Side-chain swaps in a nanobody against Coq4

A surface that mixes aromatic rings with polar groups poses a double problem: a binder must cover the rings while leaving the polar groups with hydrogen-bond partners. The site considered here lay on the coenzyme Q (ubiquinone) biosynthesis protein Coq4 from Flavobacteriales. All structures and binding outcomes were computed rather than measured.

Target sequence: MKKLRIRFLLFVYEKTQKLYRKFFKKKKRQWQFSQQQLLEFQSDSLGRKLGEFYQRNGFTMIPKMENHDVHHLITGCGTQFEEEIAMQYLLLGNGKTNAHLLAAIILGTLILPEYITMYVNAFKKGKDMRPFYHWDFESLLWQNFEHLKDFIQQKHTITHF

Starting nanobody: EVQLVESGGGLVQPGGSLRLSCAASRFTIGIFLMYWVRQAPGKGLEWVSEILGATGSIKYPDSVKGRFTISRDNAKNTLYLQMNSLRPEDTAVYYCAALIVGPGGSPKDEAKIYRGQGTLVTVSS

Numbering is sequential along each chain, with no antibody scheme, and residues belong to the binder unless labelled as the target's. Each variant made one swap in the incumbent, the best design so far, and only improvements were carried forward.

1. P107L replaced a CDR3 proline that grazed target H134. In predicted binding, the variant was inferior to the incumbent. It had no reliable pose, but proline's rigid ring may have helped shape the loop.

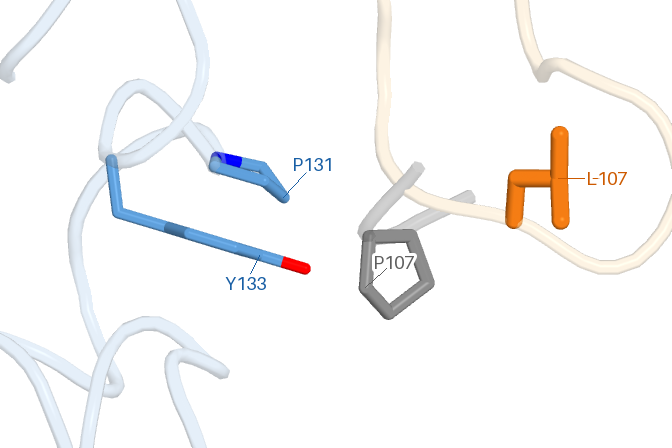
P107L laid onto the earlier design's pose, with the old side chain gray, the new one orange, and target P131 and Y133 blue. Throughout, dashed lines are the polar contacts of just the one model drawn; the description keeps to bonds found in a majority of the models.

2. Y35H changed a CDR1 tyrosine that lay against target W142 and Q143, hydrogen-bonding to the latter. After the swap, the binder was predicted to bind tighter and became the incumbent. Histidine made the same contacts, so these did not explain the gain; perhaps its more compact polar ring fitted better.

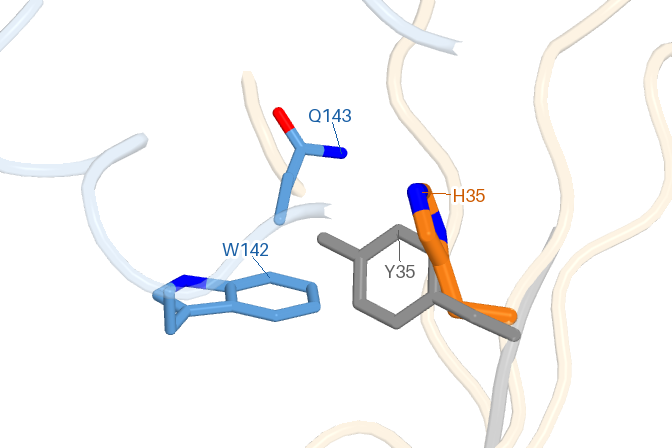
Y35H beside target W142 and Q143.

3. K59Y exchanged a CDR2 lysine resting on target N144 and H147. Relative to the incumbent, the swap strongly disfavored modelled complex formation. No dependable pose emerged. A stiff ring may have been unable to follow the flexible lysine's path over these polar residues.

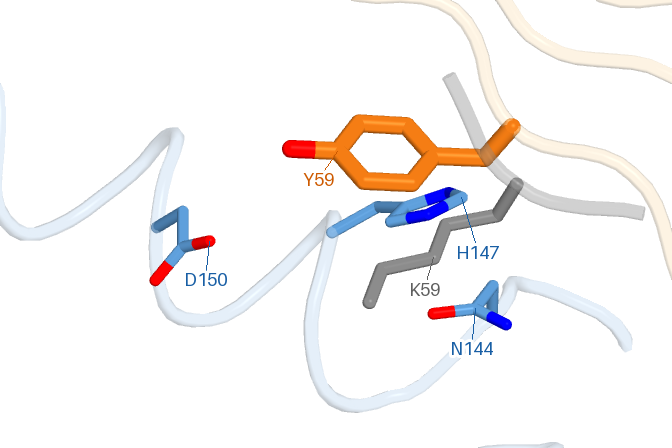
K59Y with target N144, H147 and D150.

4. D109L altered a CDR3 aspartate that touched target P131 and made a backbone hydrogen bond to target H134. The variant was predicted to associate far less readily than the incumbent and could not be placed with confidence. Leucine has the same backbone, so the aspartate side chain may have helped position it.

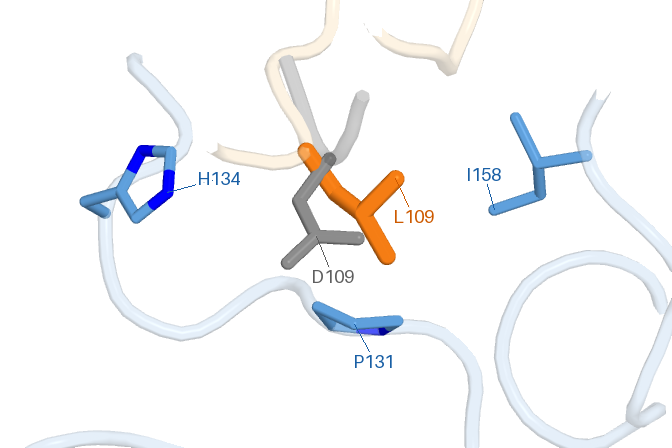
D109L near target P131, H134 and I158.

5. V101W enlarged a CDR3 valine nestled against target W135 and F151. For binding the target, this was computed to be far inferior to the incumbent. The pose was uncertain, but an indole plausibly needed more room than the two target rings allowed.

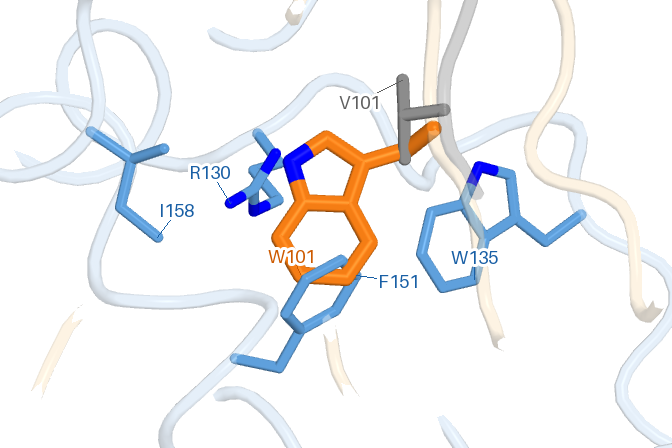
V101W overlaid on the earlier design's pose, with target R130, W135, F151 and I158.

6. L52I moved the branch point of a CDR2 leucine that contacted target H147, D150 and F151. Afterwards, the binder was expected to bind much more loosely, and its placement was unresolved. Since the isomers share size and hydrophobic character, shape probably mattered.

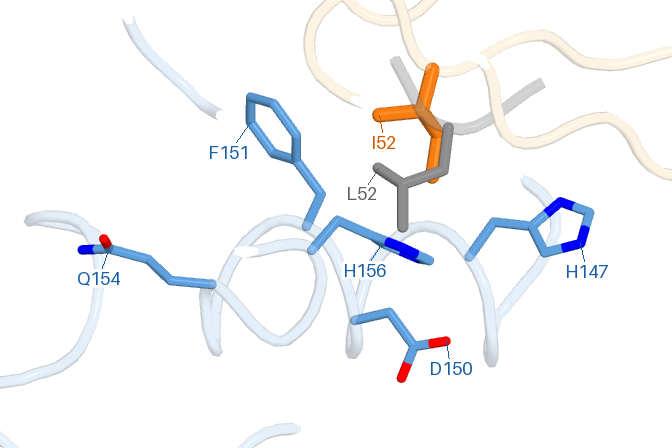
L52I among target H147, D150, F151, Q154 and H156.

7. S57Q lengthened a CDR2 serine that hydrogen-bonded to target H147 through both backbone and side chain. Compared with the incumbent, the swap was predicted to disfavor the complex heavily. No trustworthy pose resulted; glutamine's polar end may have reached too far to replace the hydroxyl.

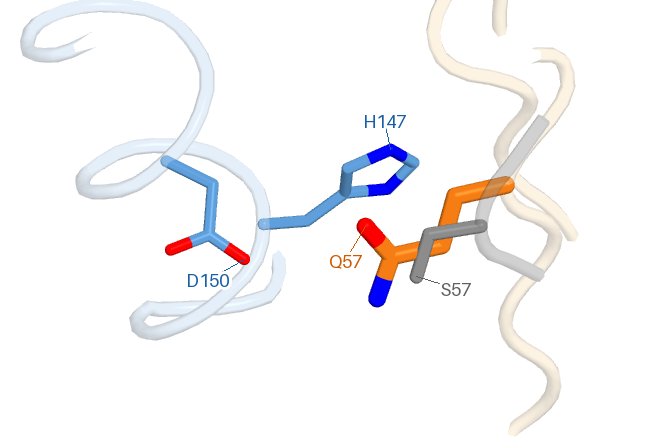
S57Q beside target H147 and D150.

8. T55S removed a methyl group from a CDR2 threonine that brushed target Q154. The modelled variant associated less readily than the incumbent. Serine had no persistent target contact, while binder E110 gained contact with target H134 and binder I31 lost target F161. The cost may therefore have been indirect.

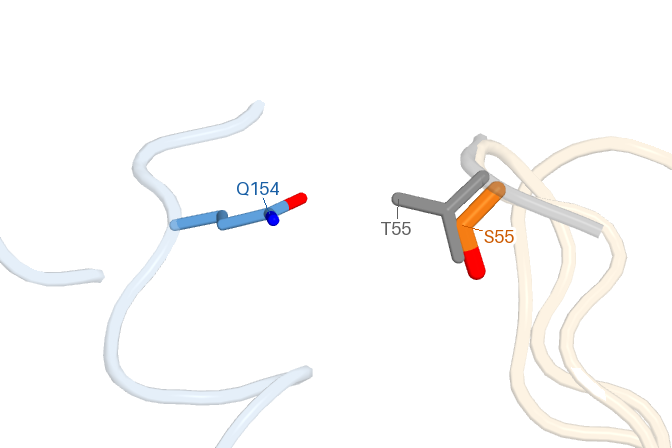
T55S with target Q154.

9. H35V replaced the CDR1 histidine that met target W142 and hydrogen-bonded to target Q143. Its predicted binding was far inferior to the incumbent's, with no convincing pose. Valine offered neither a ring nor a side-chain hydrogen bond, and either loss could have mattered.

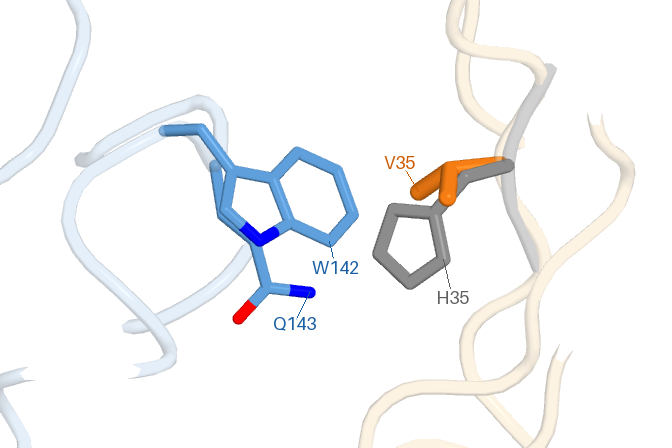
H35V laid onto the earlier design's pose, beside target W142 and Q143.

10. F32Y added a hydroxyl to a CDR1 phenylalanine lying against target F151 and F161. After the swap, the binder was predicted to bind about as before, so F32 stayed. Tyrosine only skimmed target F151, and binder I31 lost target F161. The thinner contacts did not account for the unchanged result.

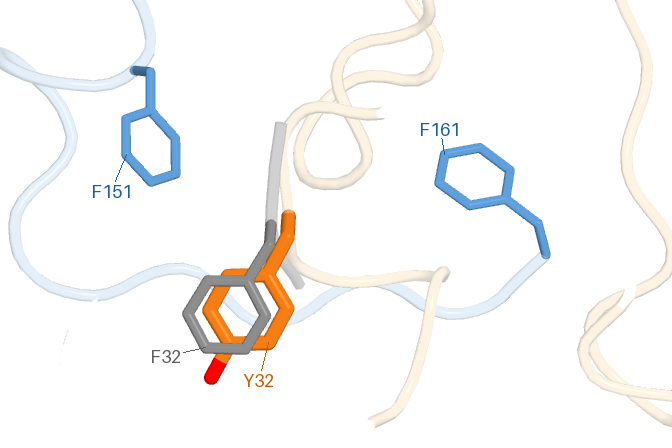
F32Y near target F151 and F161.

11. L52T put a smaller, polar residue in place of the CDR2 leucine on target H147, D150 and F151. Relative to the incumbent, computed complex formation was strongly disfavored, and the pose was unsettled. Threonine and isoleucine both branch next to the backbone, suggesting that leucine's more distant fork suited this spot.

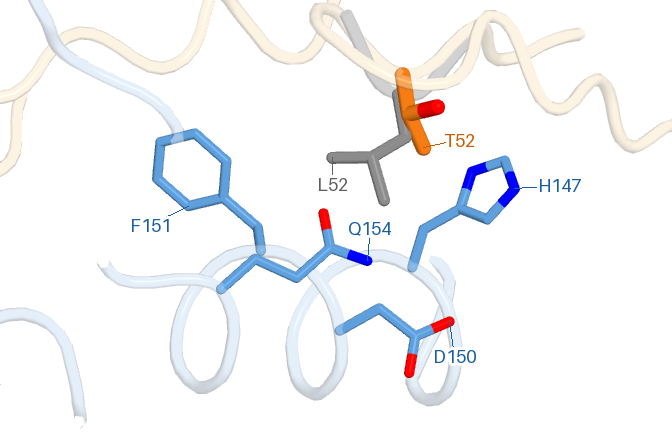
L52T with target H147, D150, F151 and Q154.

12. F32W enlarged the CDR1 ring that contacted target F151 and F161. This variant was predicted to associate more readily than the incumbent and took its place. Tryptophan kept both contacts, although binder I31 lost target F161. The broader indole may have covered the target's rings more fully.

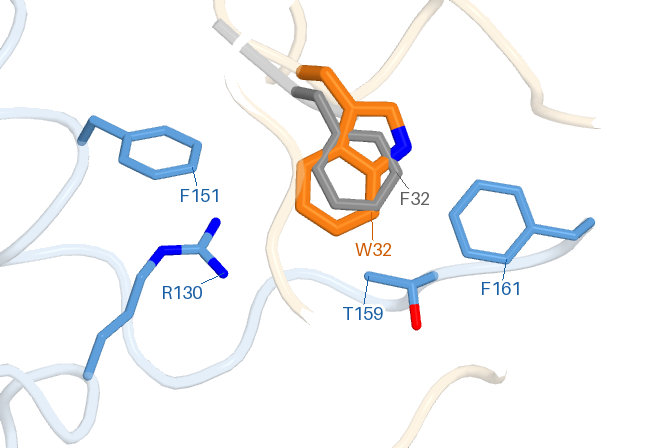
F32W among target R130, F151, T159 and F161.

13. L99V shortened a CDR3 leucine that leaned on target F151. In modelled binding, the variant fell far below the incumbent. It had no reliable pose, but valine may have been too short to reach the ring.

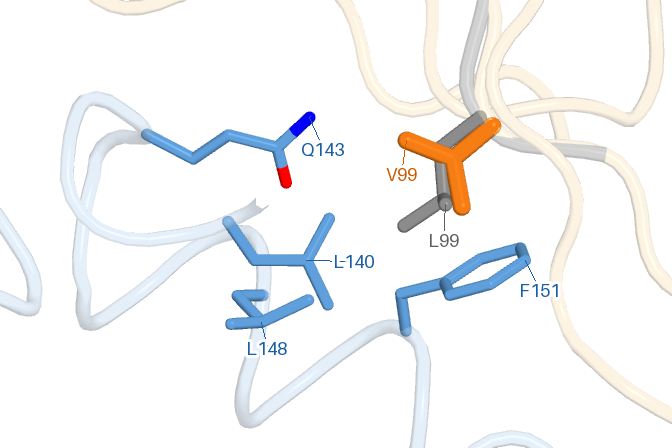
L99V with target L140, Q143, L148 and F151.

14. V101K introduced a charge at the CDR3 valine touching target W135 and F151. The binder was then expected to bind much more loosely and could not be confidently positioned. Burying a charge was a plausible cost; together with V101W, this suggested a space suited to a small nonpolar group.

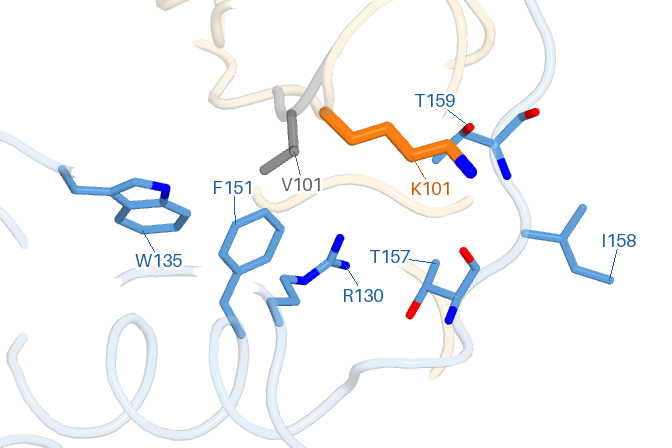
V101K overlaid on the earlier design's pose, with target residues including R130, W135 and F151.

15. I31D made an acid of a CDR1 isoleucine in light contact with target I158 and H160. Relative to the incumbent, the swap favored predicted complex formation and was kept. Aspartate just reached target R130, while binder W32 lost target F161. Attraction to the arginine may have helped, though so faint a contact left that uncertain.

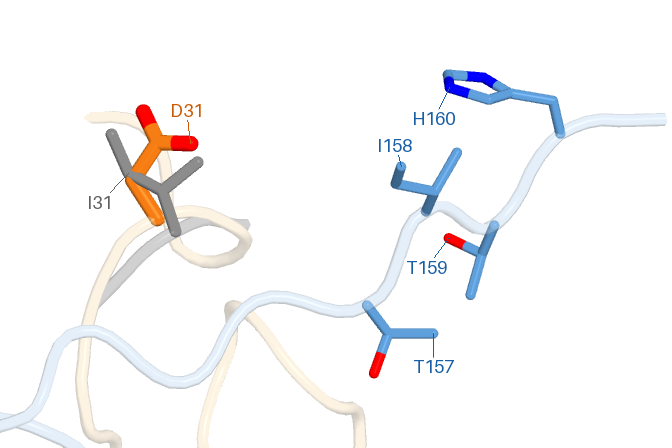
I31D near target T157, I158, T159 and H160.

16. L33H exchanged a CDR1 leucine seated against target H147 and F151. The variant was computed to associate far less readily than the incumbent, and no clear pose emerged. A flat, polar imidazole was probably a poor substitute for aliphatic packing between these rings.

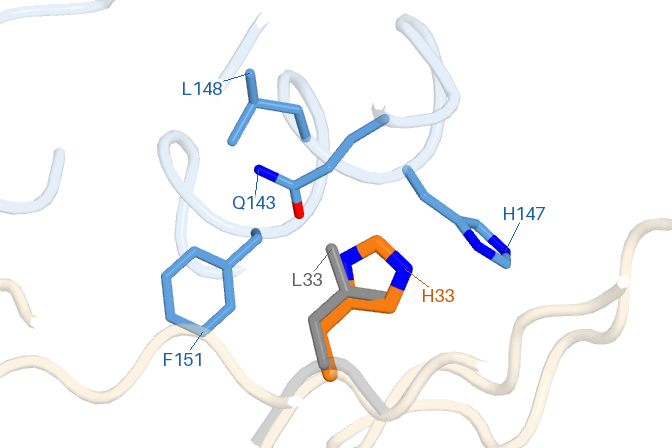
L33H laid onto the earlier design's pose, with target Q143, H147, L148 and F151.

17. T55S was now made alongside D31 and W32, where the CDR2 threonine had no lasting target contact. Predicted binding was on par with the incumbent, so T55 remained. Serine lightly touched target Q154. The contrast with variant 8 suggested that this swap's effect depended on the surrounding sequence.

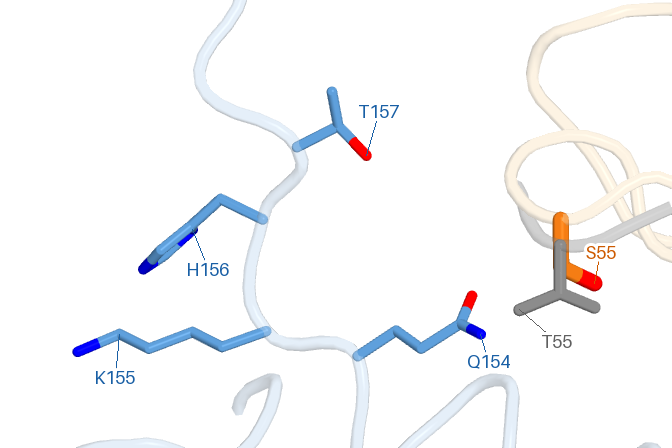
T55S beside target Q154, K155, H156 and T157.

18. H35Y restored the starting residue where the CDR1 histidine contacted target W142 and Q143. After the swap, the binder was predicted to bind more loosely, and H35 stayed. Tyrosine kept both contacts and the hydrogen bond to target Q143, again hinting at a subtler difference in fit.

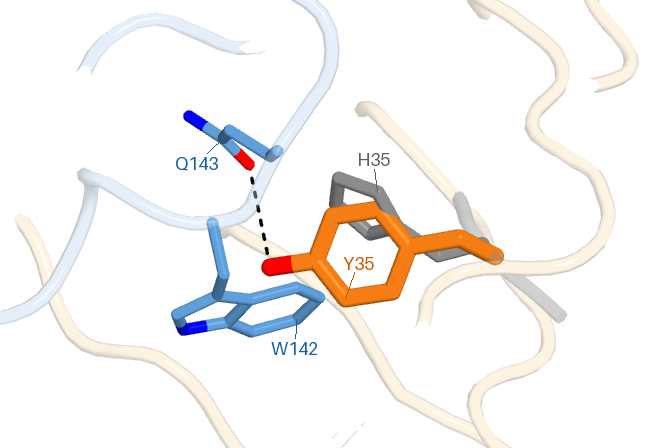
H35Y with target W142 and Q143.

The best design overall was variant 15, carrying I31D, F32W and Y35H. Its predicted binding was far better than the start's, and its interface was modelled with confidence.

Final nanobody: EVQLVESGGGLVQPGGSLRLSCAASRFTIGDWLMHWVRQAPGKGLEWVSEILGATGSIKYPDSVKGRFTISRDNAKNTLYLQMNSLRPEDTAVYYCAALIVGPGGSPKDEAKIYRGQGTLVTVSS

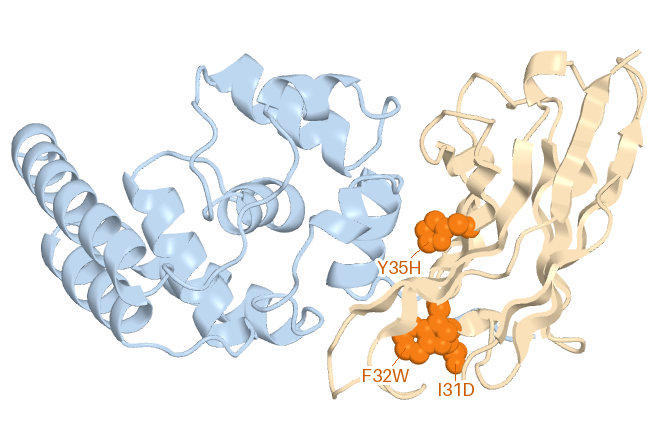
The whole final complex, with the target pale blue, the binder pale orange, and side chains that differ from the start as orange spheres.

The predictions favored a binder that surrounded target F151 with nonpolar side chains of particular shapes: tryptophan at 32, leucines at 33, 52 and 99, and a small valine at 101. Binder V101 and A111 covered target W135, while binder I113 and framework V37 and W47 met target W142. Framework E46 and W47 also contacted target Q42. Positions 111 and 113 and the framework were never varied, so their roles rested on modelled contacts alone.

Among polar residues, the predictions favored histidine at 35 for target Q143, a short serine at 57 for target H147, a flexible lysine at 59 along target N144, and aspartate at 109, whose backbone bonded to target H134 and W135. The untested binder E50 added hydrogen bonds to target H147 and the backbone of target N144. At the edge, aspartate was preferred at 31 and proline at 107, and serine offered no advantage over threonine at 55.

The predictions argued against bulk or positive charge at 101, branching next to the backbone at 35, 52 or 99, polar rings at 33 or 59, a longer side chain at 57, and leucine at 107 or 109. Even swaps as conservative as L52I and L99V carried large predicted costs, suggesting that hydrophobic character served this site only when the shape also matched.